Client: How does an antibody grip a site where acidic side chains sit among exposed hydrophobic ones? My target is Immunity protein 41 from Herbaspirillum: MDICSANLYRNLPGSQDWEGSFYERLVEYGVWDDAEFWKLHSDLIHIAQAIDSDTIEREIALAVMRLYIKISSLISAHFRPNDIYSIEDLSELQISARKERLDLAVIGVFSGEILGEERFDLRNPLL

The starting Fv is: VH: EVQLVESGGGLVKPGGSLRLSCAASGFDFSYFWMHWVRQTPEKRLEWVATIKRKNGKTYFPDSVKGRFTISRDNAKNSLYLQMNSLRAEDTAVYYCARWRKSNEGPNPSHREVWGQGTTVTVSS VL: DIVMTQTPLSLSVTPGQPASISCKSSQRLLDSMMDYLLNWYLQKPGQSPQLLIYYASERSSGVPDRFSGSGSGTDFTLKISRVEAEDVGVYYCMQLLEAPLTFGGGTKVEIK

Consultant: Covering a carboxylate displaces its water, so it generally needs a charged or hydrogen-bonding partner, while nonpolar groups need a close fit. Every structure and binding effect we discuss is computed, not measured. Numbering is sequential along each chain. HC and LC mark the antibody's heavy and light chains, and unmarked residues are the target's. Each mutant is built on, and compared with, the best design so far: the reference.

Client: What do HC Trp33Gln, HC Lys54Ser, HC Asn103Met and LC Leu97Tyr do?

Consultant: Predicted binding is weaker. HC Trp33 lies against Tyr29 and Tyr85 and hydrogen-bonds to the Tyr29 backbone, whereas glutamine only grazes Ile84. The HC Lys54 salt bridge to Asp89 and the HC Asn103 backbone bond to Glu28 also vanish, so several losses may contribute.

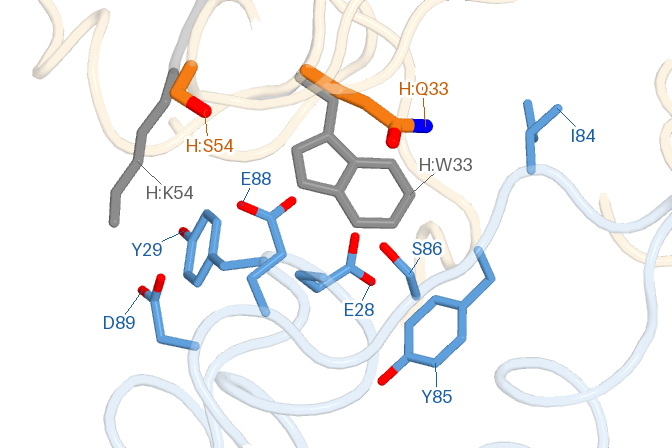
HC Trp33Gln and HC Lys54Ser, with old side chains gray, new ones orange, and target residues including Tyr29 and Asp89 blue. These views use one predicted model apiece and draw its polar contacts as dashes; the discussion ignores those that don't recur across predictions.

Client: And HC Trp33Ile with HC Ser102Lys?

Consultant: This mutant is predicted to bind far worse. It removes side chains that engage Tyr29 and Glu28, but it has no reliable modelled placement, so the cause is uncertain.

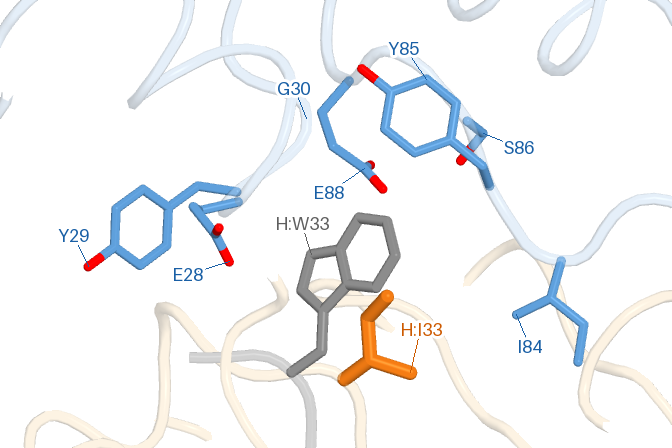
HC Trp33Ile near Tyr29 and Tyr85.

Client: What about HC Phe32Ala with LC Ser32Met?

Consultant: Predicted binding hardly changes. Alanine gives up most of the ring's contact with Tyr29, while methionine reaches Ser73 and Ser76, perhaps compensating.

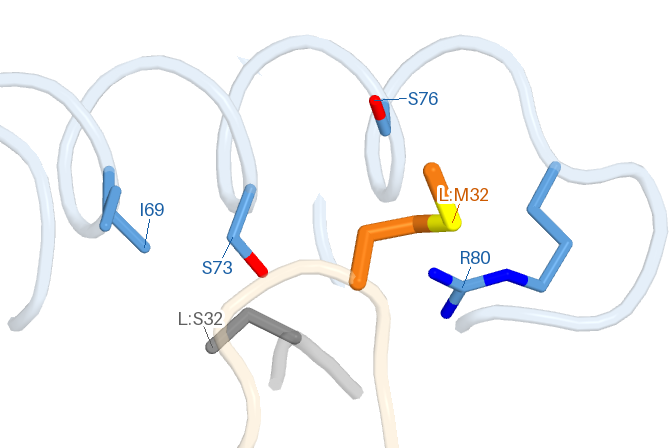
LC Ser32Met near Ser73 and Ser76.

Client: HC Trp33Gln, HC Lys52Asn, HC Asn55Gly and LC Leu97Tyr?

Consultant: They leave predicted binding about level. The Ile84 backbone loses its hydrogen bond from HC Lys52 but gains one from glutamine. The glycine and tyrosine make little or no contact.

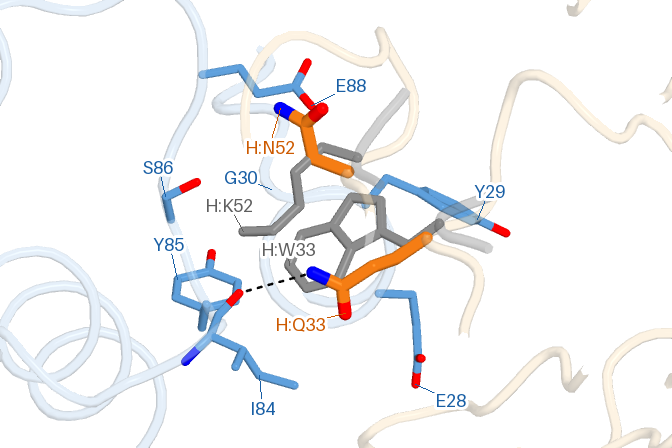
HC Trp33Gln and HC Lys52Asn near Ile84 and Ser86.

Client: Suppose HC Trp33Gln and HC Lys52Asn come with HC Arg100Gly and HC Ser102Ala?

Consultant: Predicted binding is again similar. The arginine's salt bridges to Glu24 and Glu28 disappear, as does the serine's bond to Glu28. New backbone bonds from HC Lys54 and HC Asn55 to Glu88 may offset that.

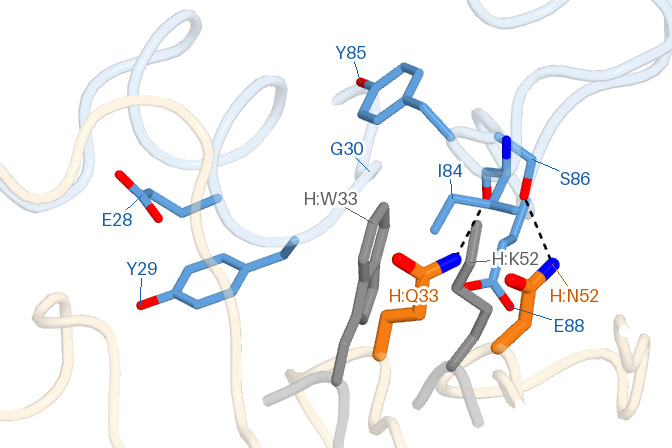
HC Trp33Gln and HC Lys52Asn near Tyr29 and Glu88.

Client: How do HC His110Lys and LC Ala99Val fare?

Consultant: They are predicted to improve binding, and this mutant becomes the reference. Lysine rests against Glu19, which histidine only brushes, bringing positive charge to an acidic patch. Valine keeps alanine's backbone bond to Asn82 and contact with Ile84, and its extra bulk fits against Asn82. Either replacement could be responsible.

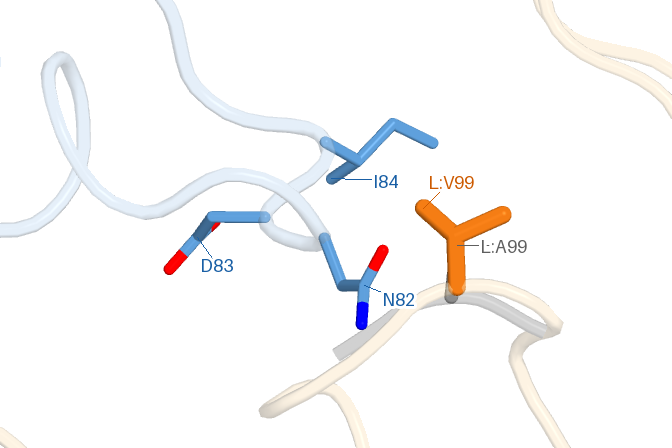
LC Ala99Val near Asn82 and Ile84.

Client: HC Tyr31Leu with LC Leu97Ile?

Consultant: Predicted binding holds steady. Leucine covers Tyr29 as tyrosine does, suggesting that a ring is unnecessary there, and LC 97 stays only loosely in touch with the target.

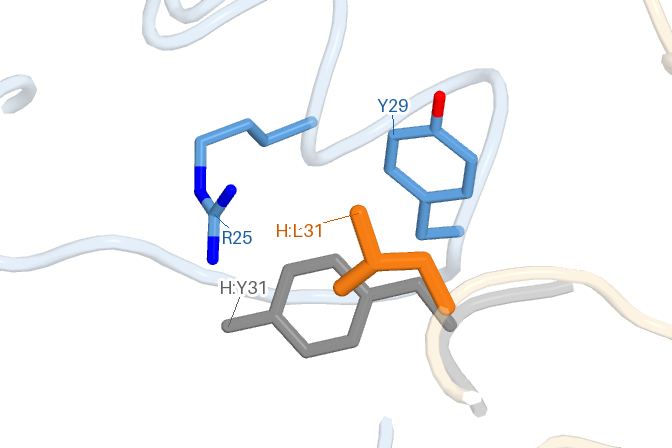
HC Tyr31Leu near Arg25 and Tyr29.

Client: HC Lys52Ser with LC Leu97Tyr?

Consultant: The mutant is predicted to bind about as well. Serine trades the lysine's hydrogen bonds to Ile84 and Ser86 for one to Glu88. Tyrosine settles against Arg80, but elsewhere some packing on Glu88 and Ile69 is lost.

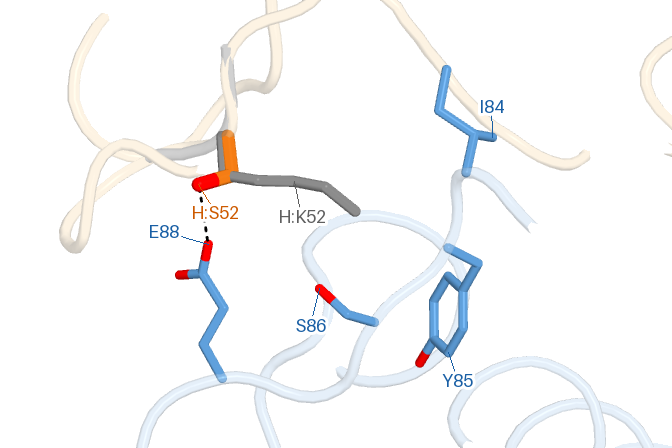
HC Lys52Ser near Ile84, Ser86 and Glu88.

Client: And HC Lys52Ser with LC Met33Ala?

Consultant: Predicted binding is stronger, so both carry forward. Serine makes the same trade. LC Met33 has no lasting contact, whereas alanine meets Lys70 and bonds through its backbone to Ser73. The smaller residue may let the loop sit closer to that helix, though neither replacement appears alone.

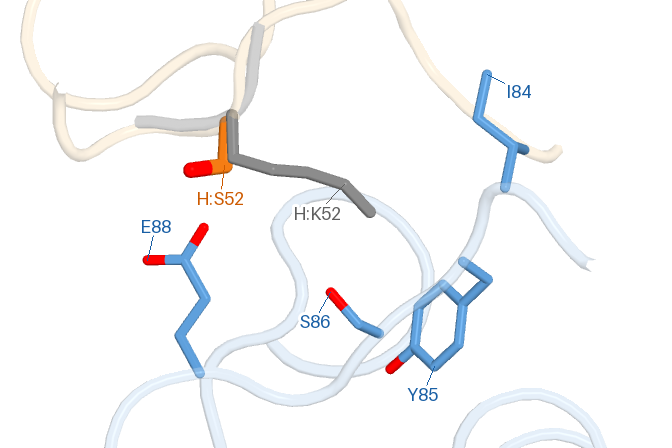
HC Lys52Ser beside Ser86 and Glu88.

Client: What of HC Trp33Gln, HC Gly56Thr, HC Ser102Asn and LC Leu97Tyr?

Consultant: This mutant is predicted to bind better and becomes the reference. Glutamine exchanges tryptophan's hold on Tyr29 for packing and a hydrogen bond at Ile84. Threonine bonds to Glu88 through both backbone and side chain, where glycine contributes no contact. Asparagine drops serine's bonds to Glu28 and touches Val27, while tyrosine lies along Arg80 and hydrogen-bonds to it. Fuller pairing of Glu88 and Arg80 plausibly helps, but the credit belongs to the set.

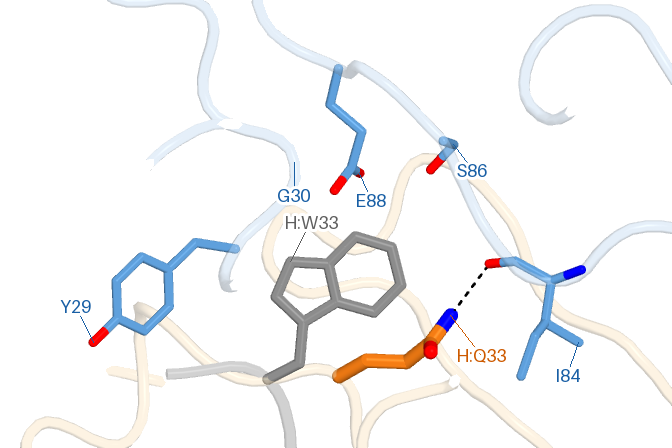
HC Trp33Gln near Tyr29 and Ile84.

Client: HC Gly105Val with LC Ala33Ser?

Consultant: There is little change in predicted binding. Valine gains nonpolar contact with Pro13 and Trp18, possibly balancing the lost backbone bonds from glycine to Glu28 and from alanine to Ser73.

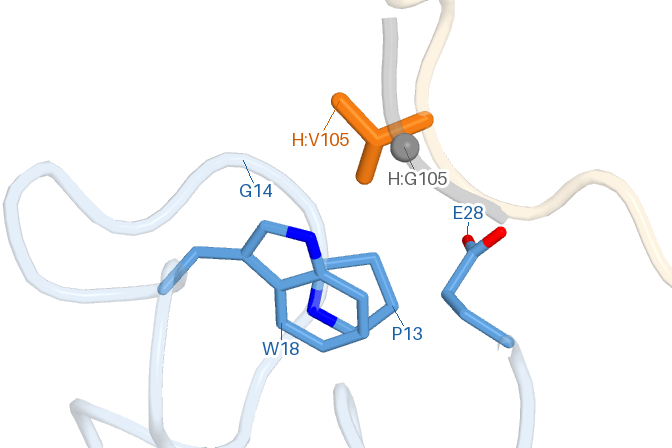
HC Gly105Val near Pro13 and Trp18.

Client: HC Phe32Pro with LC Ala33Leu?

Consultant: Predicted binding is comparable. Proline scarcely reaches Tyr29, and leucine loses the Ser73 bond. The antibody shifts, however, and HC Arg100 picks up Glu24 and Tyr29. A small residue at LC 33 thus seems optional.

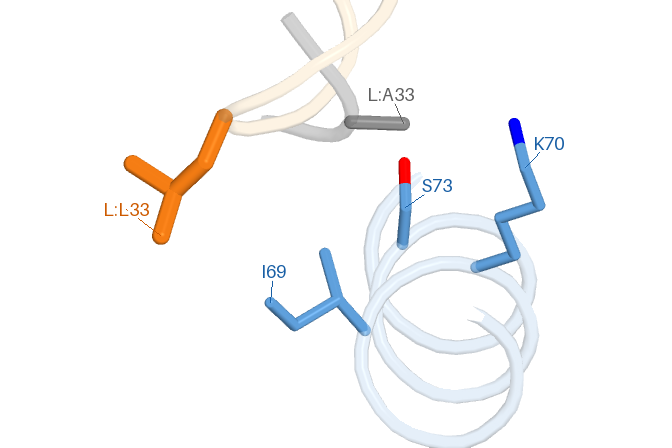
LC Ala33Leu near Ile69, Lys70 and Ser73.

Client: What happens with HC Thr50Ile and HC Arg53Pro?

Consultant: They are predicted to impair binding. Isoleucine touches Ile84 just as threonine does. Proline merely rests on Glu88, losing the arginine's salt bridge to Asp89, contact with Val31 and bond to the Tyr29 backbone. Lacking an amide hydrogen, it also cannot donate a backbone bond to Glu88. That makes it the likelier cause, although the pair leaves this unproven.

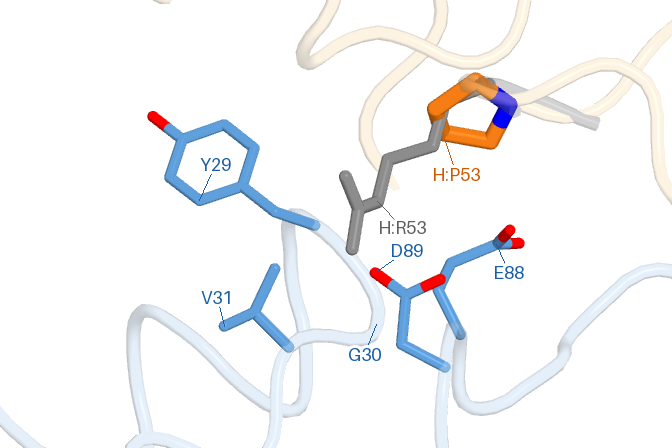
HC Arg53Pro near Val31, Glu88 and Asp89.

Client: HC Tyr31Asn with HC Arg100Ser?

Consultant: Predicted binding stays much the same. Asparagine still meets Tyr29. Serine forfeits the salt bridge to Glu28, which appears dispensable, perhaps because HC Lys110 moves against that glutamate.

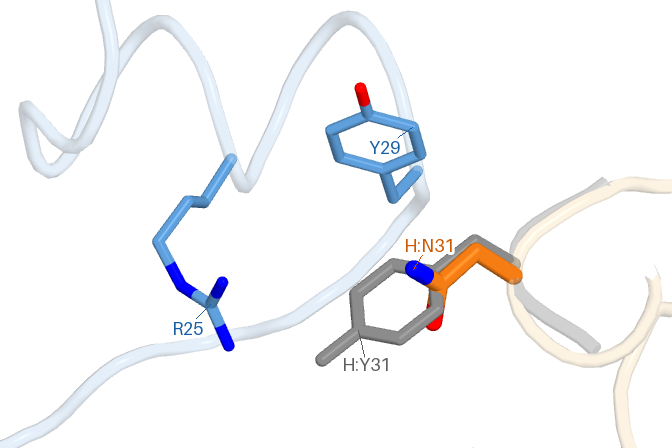
HC Tyr31Asn near Arg25 and Tyr29.

Client: HC Tyr31Leu, HC Ser52Asn, HC Lys54Thr and HC Lys110Arg?

Consultant: Together they are predicted to be roughly neutral. Leucine keeps the Tyr29 contact, and asparagine and threonine both engage Glu88. The lysines' salt bridges to Asp89, Glu19 and Glu24 go, while HC Arg100 takes up Glu24. The contacts do not fully explain why this costs so little.

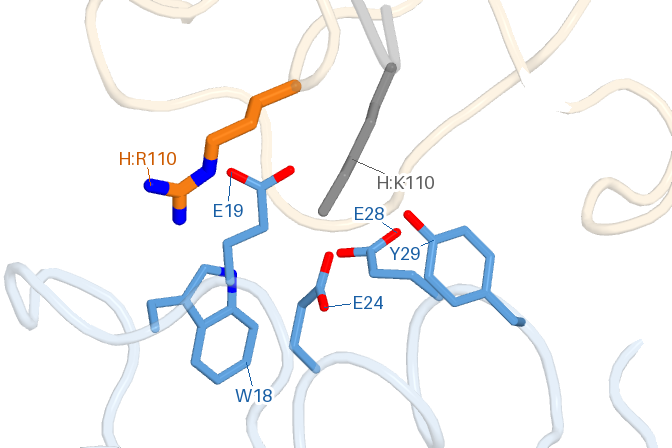
HC Lys110Arg near Glu19, Glu24 and Glu28.

Client: How about HC His35Asp, HC Glu104Phe, LC Ser32Lys and LC Tyr97Ser?

Consultant: Weaker binding is predicted. Phenylalanine keeps contact with Trp18 but cannot replace glutamate's salt bridge to Lys70. Lysine loses serine's bond to Ser73 and puts positive charge near Arg80, which also loses its tyrosine partner. Aspartate drops histidine's faint contact with Ile84. Poorer charge matching is a plausible cause, with no single replacement isolated.

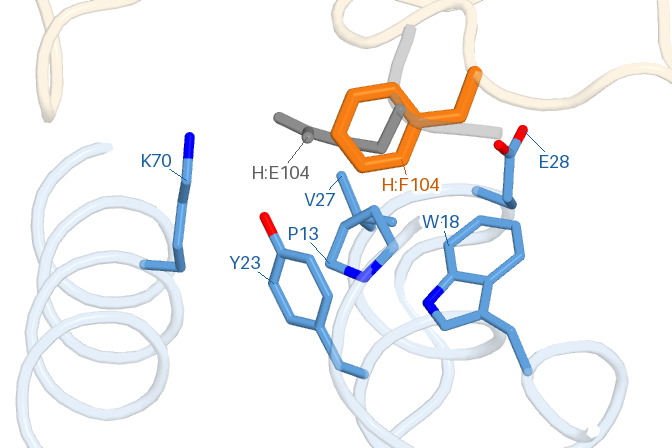
HC Glu104Phe near Trp18 and Lys70.

Client: And HC Tyr31Leu with HC Arg100Asn?

Consultant: Predicted binding is essentially unchanged. Leucine again covers Tyr29, and asparagine swaps the Glu28 salt bridge for a hydrogen bond to that residue's backbone.

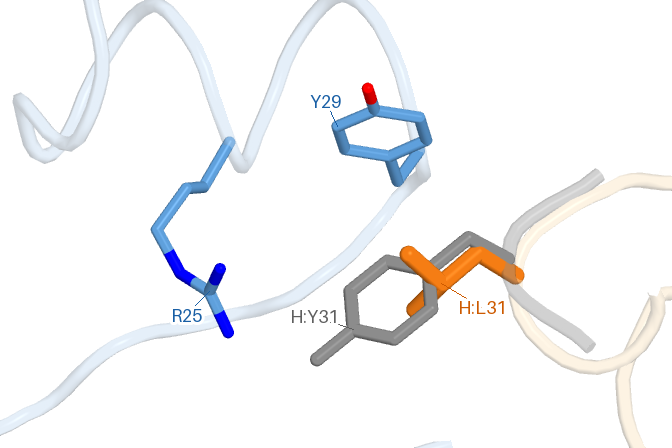
HC Tyr31Leu beside Arg25 and Tyr29.

Client: Which design is best overall?

Consultant: The one carrying HC Trp33Gln, HC Lys52Ser, HC Gly56Thr, HC Ser102Asn, HC His110Lys, LC Met33Ala, LC Leu97Tyr and LC Ala99Val. It is predicted to bind far better than the start, with a confidently modelled interface.

Its sequence is: VH: EVQLVESGGGLVKPGGSLRLSCAASGFDFSYFQMHWVRQTPEKRLEWVATISRKNTKTYFPDSVKGRFTISRDNAKNSLYLQMNSLRAEDTAVYYCARWRKNNEGPNPSKREVWGQGTTVTVSS VL: DIVMTQTPLSLSVTPGQPASISCKSSQRLLDSAMDYLLNWYLQKPGQSPQLLIYYASERSSGVPDRFSGSGSGTDFTLKISRVEAEDVGVYYCMQLYEVPLTFGGGTKVEIK

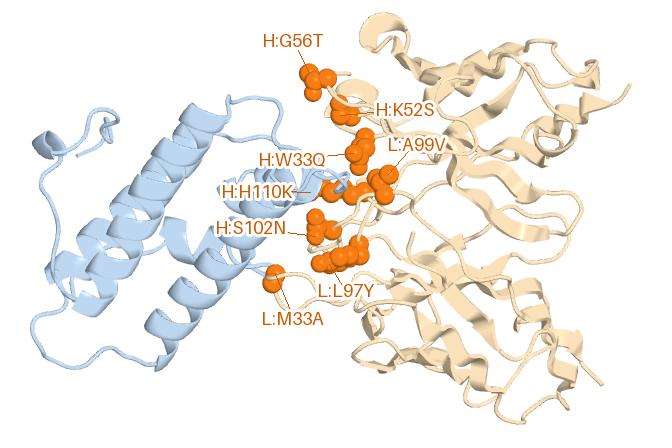
The whole complex, with the target pale blue, the antibody pale orange and side chains that differ from the start as orange spheres.

Client: So what does this target want from a binder?

Consultant: The predictions favor a close hold on the loop from Arg80 to Asp89. That means tyrosine at LC 97 against Arg80, compact valine at LC 99 against Asn82, and glutamine at HC 33 bonding to the Ile84 backbone. Small hydroxyl side chains at HC 52 and HC 56 suit Glu88, with arginine at HC 53 reaching Asp89. These choices depend on their company, since the same glutamine and tyrosine also occur in mutants with unchanged or weaker predicted binding.

Elsewhere, the favored design sets HC Lys110 against Glu19 and Glu24, and HC Glu104 and LC Asp35 against Lys70, while HC 31, HC 32 and HC 100 tolerate varied side chains. Judging from combined replacements, the predictions argue against proline at HC 53, isoleucine at HC 33 together with lysine at HC 102, and stripping Lys70 and Arg80 of partners while adding positive charge nearby.